# A nanobody against an ARC6 IMS domain-containing protein

The target is an ARC6 IMS domain-containing protein from Mesangiospermae.

Target sequence: MLKVWTDRAAEIERHGWFWEYTLSDVTIDSITVSMDGRRATVEATIEEVGQLTDVTDPKNNDSYDRKYTARYEMSYSRSGGWRITEGAVLRS

Starting nanobody, numbered sequentially along the chain: QVQLQESGGGLVQPGGSLRLSCAASGSTSSIILTGWYRQAPGKQREQVATITWGGGAKYADSVKGRFTISRDNAKNTVYLQMNSLKPEDTAVYYCNAFSLLLVGFYSESWGQGTQVTVSS

Co-folded model of the target and the binder:
């Protein structure tokens, strides 16, 4: 799971752009828990502010602000508690 | 998912011009960086130009002053205007786009490519 987002960040950097972001707002829209209490689906609306920096020419720097709804699938284990097992952008 | 379709390639004489188009469909509002890449036979794929959502543009040294990347928000299309073409510009040109997925994640999409041939 974490390996995927690390690989994707490295890909942007190979194109000469540095990518940073912050979450300016997070709203939990729903939480649905399975009958056995070991799985949950969380839908959240997220506002993200990001910046792309041209490492060779800062005049090309750019920023964005986007709002999207994400779905996270979560599972519970006694040793690790709740963890995210999957995620998807539903709309943006 | 974002789907990309290139068009505008063809055969042109040295000194000529072509305009490539990259039309995006699908989750296009999530695209933060679009670019053109090219690959000649037997060579590595190389970056030609990239453009950010806000219009920041970056070019390979070999095309500066001759190529211009631009975007049309209304058509979800990115263009590569290629002027003063040289035989060395002969390649398959690929459009690519980086799209946001979840916080800190993105996906990369590639078109199928369009052939540009510059020969006398």
């Amino acid at each position: 799971m974490l390996k995927v987002w690390t690989d994707r960040a490295a890909e942007i950097e190979r194109h000469g752009w540095f990518w940073e972001y912050t979450l300016s707002d997070v709203t939990i829209d729903s939480i649905t828990v399975s009958m056995d209490g070991r799985r949950a689906t969380v839908e959240a609306t997220i506002e993200e502010v990001g910046q792309l920096t041209d490492v060779t020419d800062p005049k090309n720097n750019d920023s964005y602000d986007r709002k999207y709804t994400a779905r996270y699938e979560m599972s519970y284990s006694r040793s690790g508690g709740w963890r995210i097992t999957e995620g998807a952008v539903l709309r943006s | 998912q974002v789907q990309l379709q290139e068009s505008g390639g063809g055969l042109v004489q040295p000194g000529g011009s072509l305009r490539l188009s990259c039309a995006a469909s699908g989750s296009t509002s999530s695209i933060i960086l679009t670019g053109w890449y090219r690959q000649a036979p037997g060579k590595q794929r190389e970056q030609v130009a990239t453009i950010t959502w806000g219009g920041g543009a970056k070019y390979a040294d070999s095309v500066k002053g001759r190529f211009t990347i631009s975007r049309d928000n209304a058509k979800n299309t990115v263009y590569l205007q290629m002027n003063s073409l040289k035989p060395e510009d002969t390649a398959v040109y690929y459009c690519n786009a980086f799209s946001l997925l979840l916080v800190g994640f993105y996906s990369e999409s590639w078109g199928q490519g369009t052939q540009v041939t510059v020969s006398s």

All structures and binding effects described here are computed, not measured.

## CDR3 and the target's strands

The first mutant combines L102S and F105V. The binder's L102 rests on target Y72, G87 and A88, and its F105 on target W5. The predicted consequence is poorer binding, and the starting design remains the incumbent. No reliable pose emerges. Both substitutions remove nonpolar surface, which plausibly loosens the loop, but their effects cannot be separated.

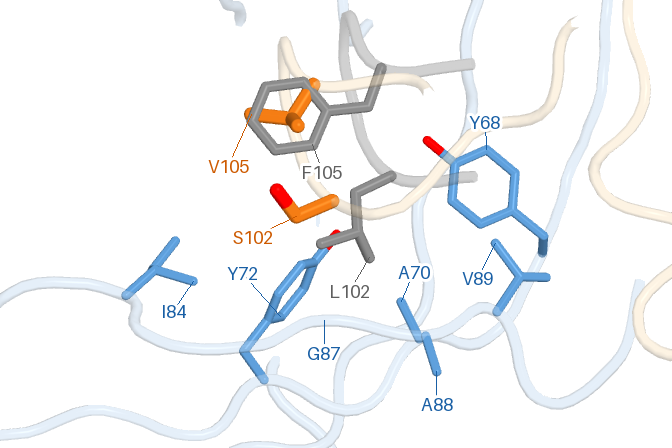
L102S and F105V near target Y72, G87 and A88, with old side chains gray, new ones orange and target residues blue. The close-ups each come from a single predicted structure, whose polar contacts are dashed; the text counts only contacts that most of the models share.

## CDR1 and CDR2 near target D62, Y64 and R66

S30L replaces a binder serine that only grazes target R66. Predicted binding is preserved, and the substitution is not kept. Leucine lies against target Y64 and R66, but binder T50 loses its hydrogen bond to target W17, so the changes may cancel.

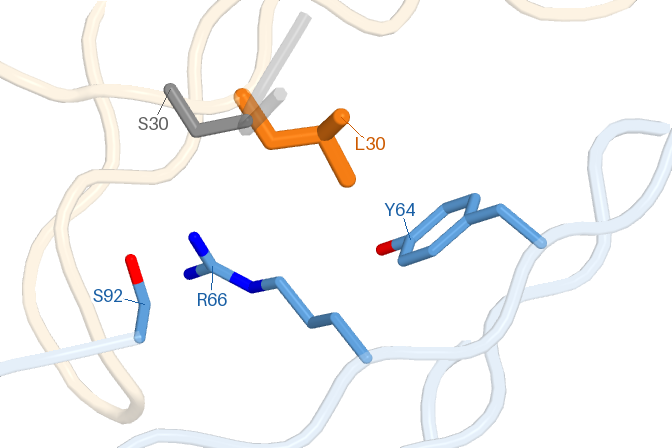
S30L beside target Y64, R66 and S92.

W53R alters a binder residue whose backbone hydrogen-bonds to target D62. The computed effect is favorable, and this mutant becomes the incumbent. Arginine keeps that bond and adds no contact of its own, so the contacts leave the gain unexplained. A positive side chain may suit the neighborhood of an aspartate, although no salt bridge appears.

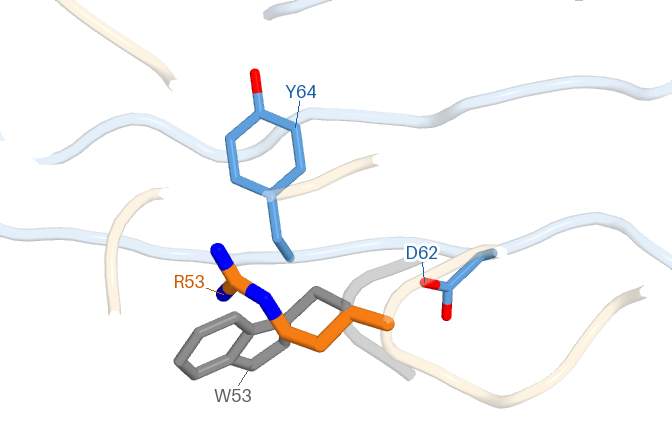
W53R beside target D62 and Y64.

## The helix near target W19 and the adjoining surface

G104I is paired with Y106G. Binder G104 brushes target residues including R8 and W19, while Y106 contacts target A9, E11, I12 and W19 and hydrogen-bonds to the E11 backbone. With both installed, the nanobody is predicted to be an inferior binder, and they are dropped. No dependable pose is found. Isoleucine may crowd the loop, or removing the ring may leave it unsupported.

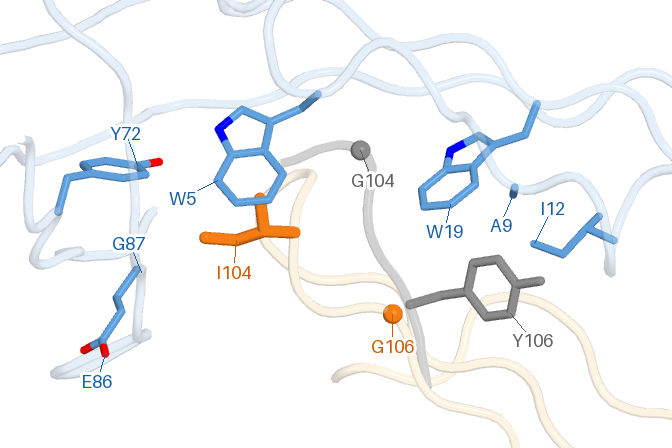
G104I and Y106G laid onto the incumbent's pose, near target W5, I12 and W19.

S30L is next tested in the R53 background, where the binder's serine has no steady target contact. Modelled binding holds steady, and the incumbent stays. Leucine merely skims target R66, probably burying too little surface to matter.

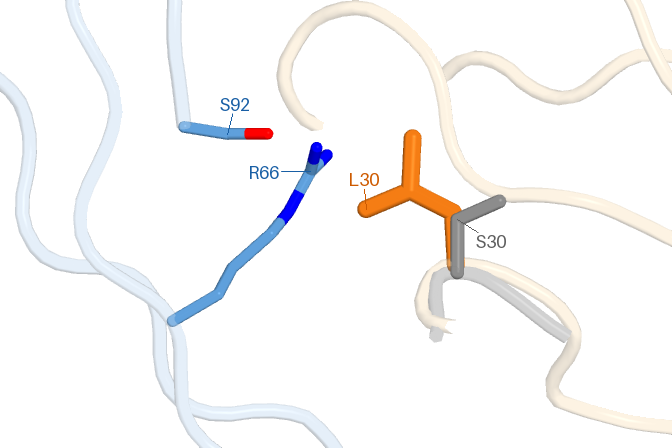
S30L near target R66 and S92.

L100V comes with Y106F. Binder L100 lies against target W19, Y64 and R66, and Y106 against the helix and W19. This mutant is expected to bind about as well and is not adopted. Valine keeps W19 and forms a backbone hydrogen bond to R66, while phenylalanine touches target R8, I12 and W19. Neither the longer aliphatic chain nor the hydroxyl seems essential.

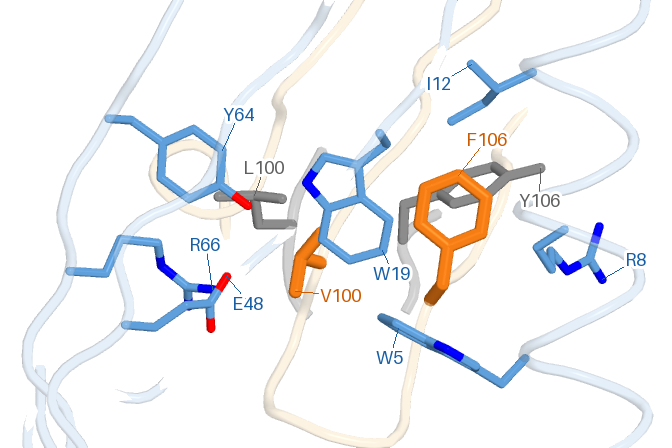
L100V and Y106F among target R8, I12, W19 and R66.

F105L and Y106D replace the binder rings that meet target W5 and the I12–W19 patch, respectively. The prediction is that binding worsens, so the incumbent stands. The complex has no trustworthy pose. Losing both rings may be costly, and aspartate could be repelled by target E11, but neither cause is isolated.

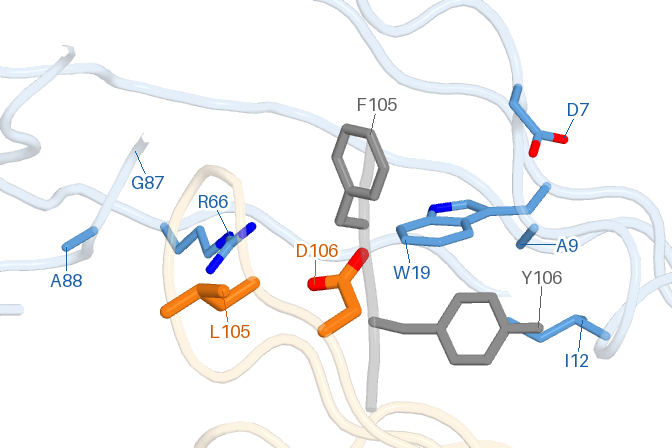
F105L and Y106D superimposed on the incumbent's pose, near target I12, W19 and G87.

L100P and L102M change the binder leucines that touch target W19, Y64 and R66, and target Y72 and G87–V89, respectively. Predicted binding is improved, and both are carried forward. Proline retains W19 and Y64, while methionine extends its position's reach to target Y68 and A70. Proline may stiffen the loop and flexible methionine may fit the strands more closely; the credit belongs to the pair.

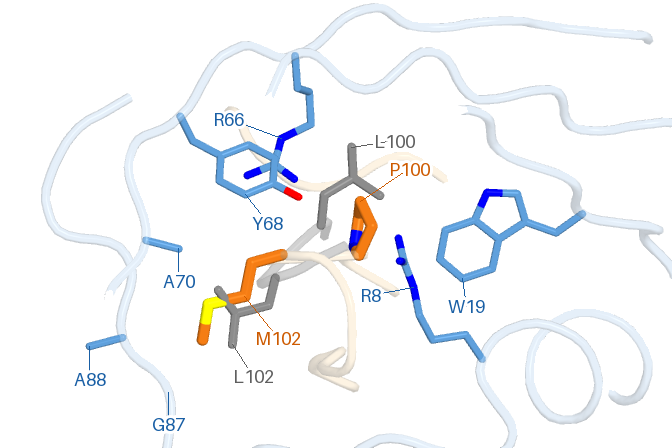
L100P and L102M among target W19, Y68, A70 and A88.

## CDR2 against target D54 and D62

G54H is combined with K58T. Binder G54 makes a backbone hydrogen bond to target D62. Binder K58 forms a salt bridge with target D54, lies against W17 and bonds to the G16 backbone. The computed effect is unfavorable, and both are discarded. Histidine adds a hydrogen bond to D62, but threonine, now touching target H15 and W17, cannot keep the salt bridge, and the pose shifts. The missing charge is a plausible cause, though histidine's bulk may contribute.

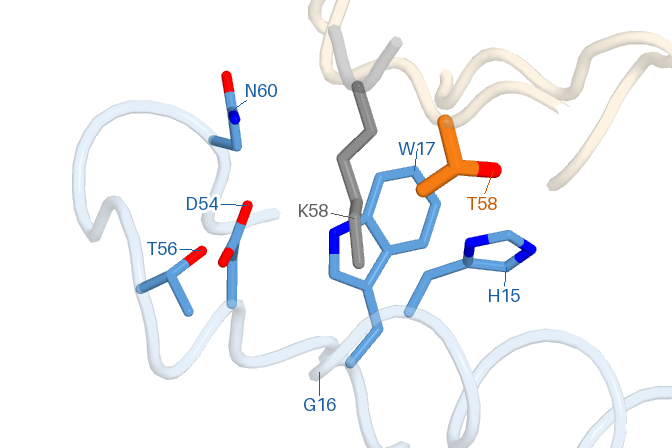
K58T near target H15, W17 and D54.

## CDR1 and CDR3 along the strands

S30L now accompanies L101I. Binder S30 has no stable contact, and L101 hydrogen-bonds through its backbone to target R66. With these installed, the model gives a superior binder, the new incumbent. Isoleucine keeps the bond and leucine only grazes R66, so contacts do not explain the gain. The earlier neutrality of S30L points tentatively to β-branched isoleucine favoring an extended backbone, but L101I is never tested alone.

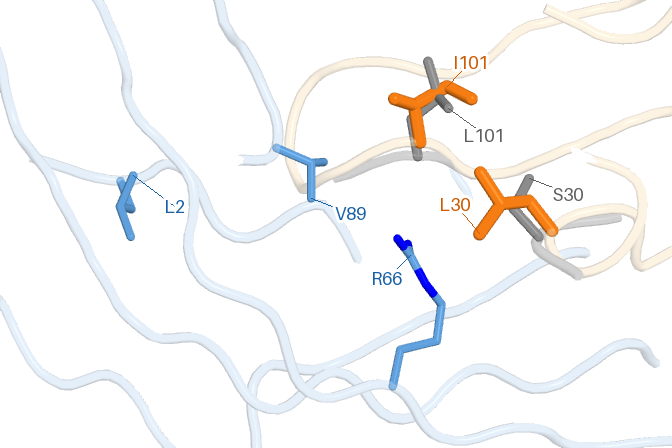
S30L and L101I near target L2, R66 and V89.

F98Y adds a hydroxyl to a binder ring resting on target I12 and W19. Predicted binding holds, and F98 stays. Tyrosine keeps both partners, suggesting that the ring does the work.

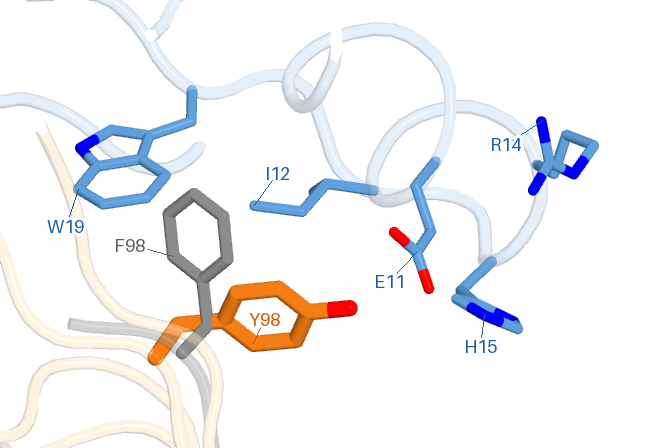
F98Y near target I12, H15 and W19.

F105Y makes the same change to a binder ring that now sits on target Y72, I84, E86 and G87. The mutant is expected to bind about the same and is not retained. Its contacts are unchanged, so the hydroxyl appears tolerated but unused.

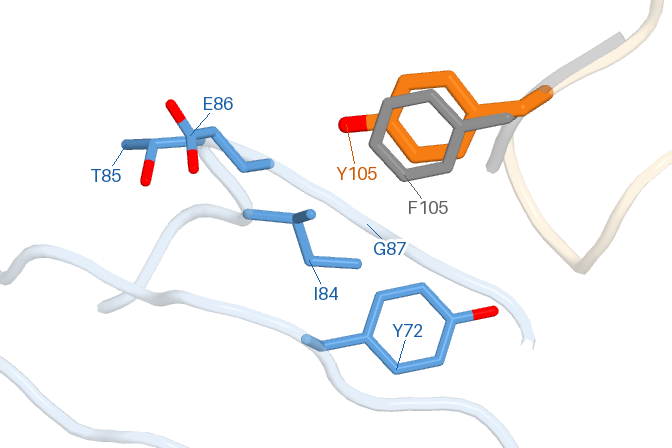
F105Y against target Y72, I84, E86 and G87.

P100Q is paired with I101Y. Binder P100 touches target W19 and Y64, and both binder residues make backbone hydrogen bonds to target R66. The modelled consequence is weaker binding, leaving the incumbent in place. Glutamine hydrogen-bonds to target E48 but leaves Y64, while tyrosine reaches target A88 and V89. The new contacts may not repay the loss of two residues that restrain the backbone.

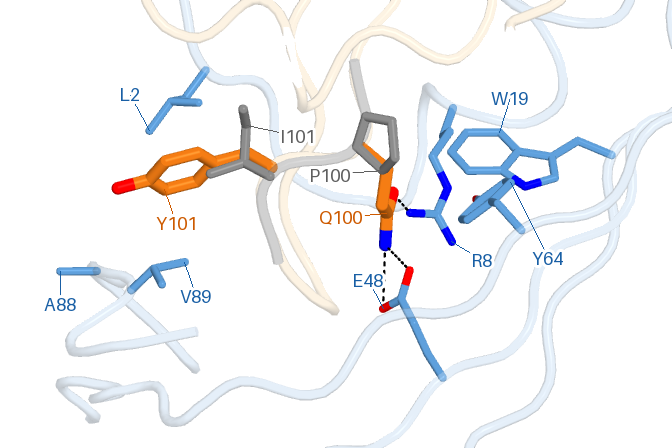
P100Q and I101Y among target W19, E48, A88 and V89.

## CDR2 and CDR3 across the interface

G54S comes with Y106N. Binder G54 bonds to target D62 through its backbone, and Y106 by now touches only target W19. Predicted binding is improved, and this mutant becomes the incumbent. Serine adds a side-chain hydrogen bond to D62, while asparagine just brushes target V89. The pose shifts, and binder L30 settles on target Y68 and V89 and gains a backbone bond to R66. Either substitution could drive this rearrangement, in which a ring at binder position 106 is dispensable.

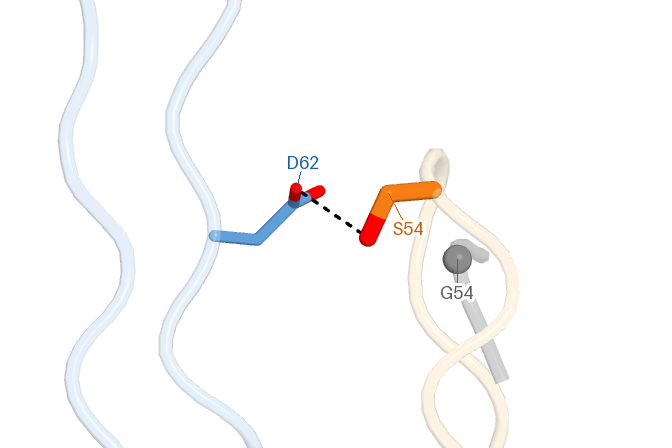
G54S beside target D62.

K58R and S107T alter the binder's salt-bridge partner for target D54 and a serine that skims target R8. The computed effect is neutral, and neither is kept. Arginine preserves the bridge and adds hydrogen bonds to target T56 and the H15 and G16 backbones; threonine bonds to target E11. Such polar contacts may do little more than replace bonds to water.

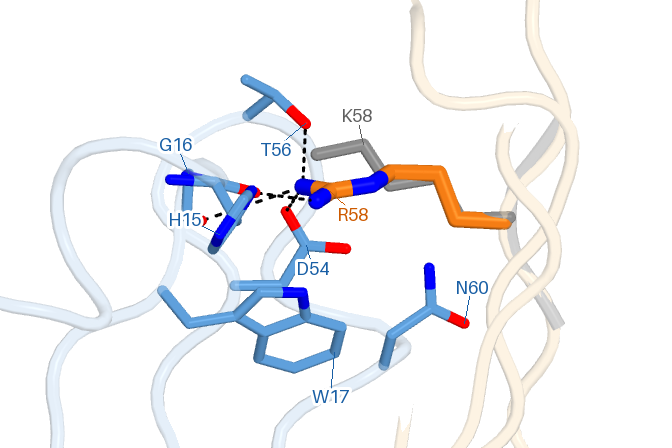
K58R among target H15, G16, D54 and T56.

R53N is combined with P100Y. Binder R53 lies on target Y64 and P100 on target W19, with backbone bonds to target D62 and R66, respectively. The nanobody is predicted to be a far inferior binder, and both are rejected. Asparagine loses Y64, while tyrosine spreads over target W19, E48, Y64 and R66 and hydrogen-bonds to E48. The pose shifts, and binder L30 loses R66 and Y68. The bulky ring may displace CDR1, though losing arginine could also matter.

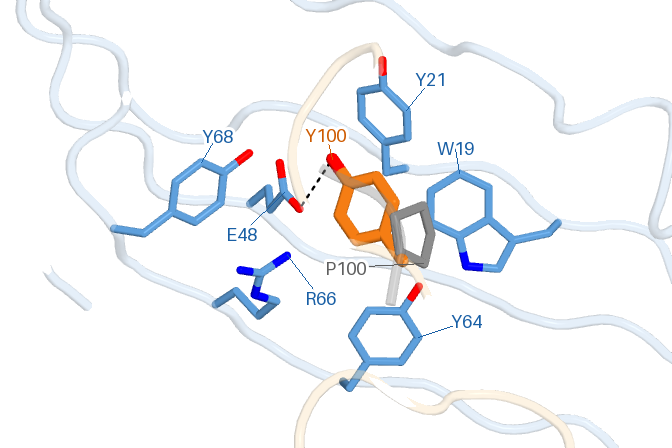
P100Y among target W19, E48, Y64 and R66.

## The whole interface

The best design carries S30L, W53R, G54S, L100P, L101I, L102M and Y106N. It is predicted to bind far better than the start, with a confidently modelled interface.

Its sequence: QVQLQESGGGLVQPGGSLRLSCAASGSTSLIILTGWYRQAPGKQREQVATITRSGGAKYADSVKGRFTISRDNAKNTVYLQMNSLKPEDTAVYYCNAFSPIMVGFNSESWGQGTQVTVSS

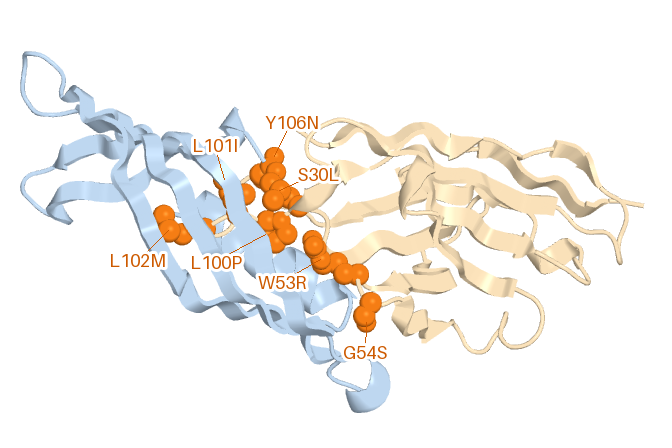
The final complex, with the target pale blue, the binder pale orange and side chains that differ from the start as orange spheres.

The predictions favor a largely nonpolar CDR3 held by backbone hydrogen bonds to target R8, Y21, R66, Y68 and Y72. Binder position 100 suits a compact nonpolar residue against target W19, and position 101 suits isoleucine. Position 102 favors a long hydrophobic chain, with methionine finally lying among target Y21, L23, I46 and Y72. At binder positions 98 and 105, either phenylalanine or tyrosine serves.

In CDR1, the binder's aliphatic L30, I32 and L33 cover target W17, W19, L52, Y64 and Y68, while framework Y37 and Q47 hydrogen-bond to target H15. In CDR2, the predictions favor arginine at 53, a small hydrogen-bond donor at 54 facing target D62, and a positive residue at 58 facing target D54.

They argue against serine at binder position 102, glutamine or tyrosine at 100, loss of the ring at 105, loss of the charge at 58, bulk at 104, and glycine or aspartate at 106. Each of these warnings comes from a double mutant, so the individual blame remains uncertain.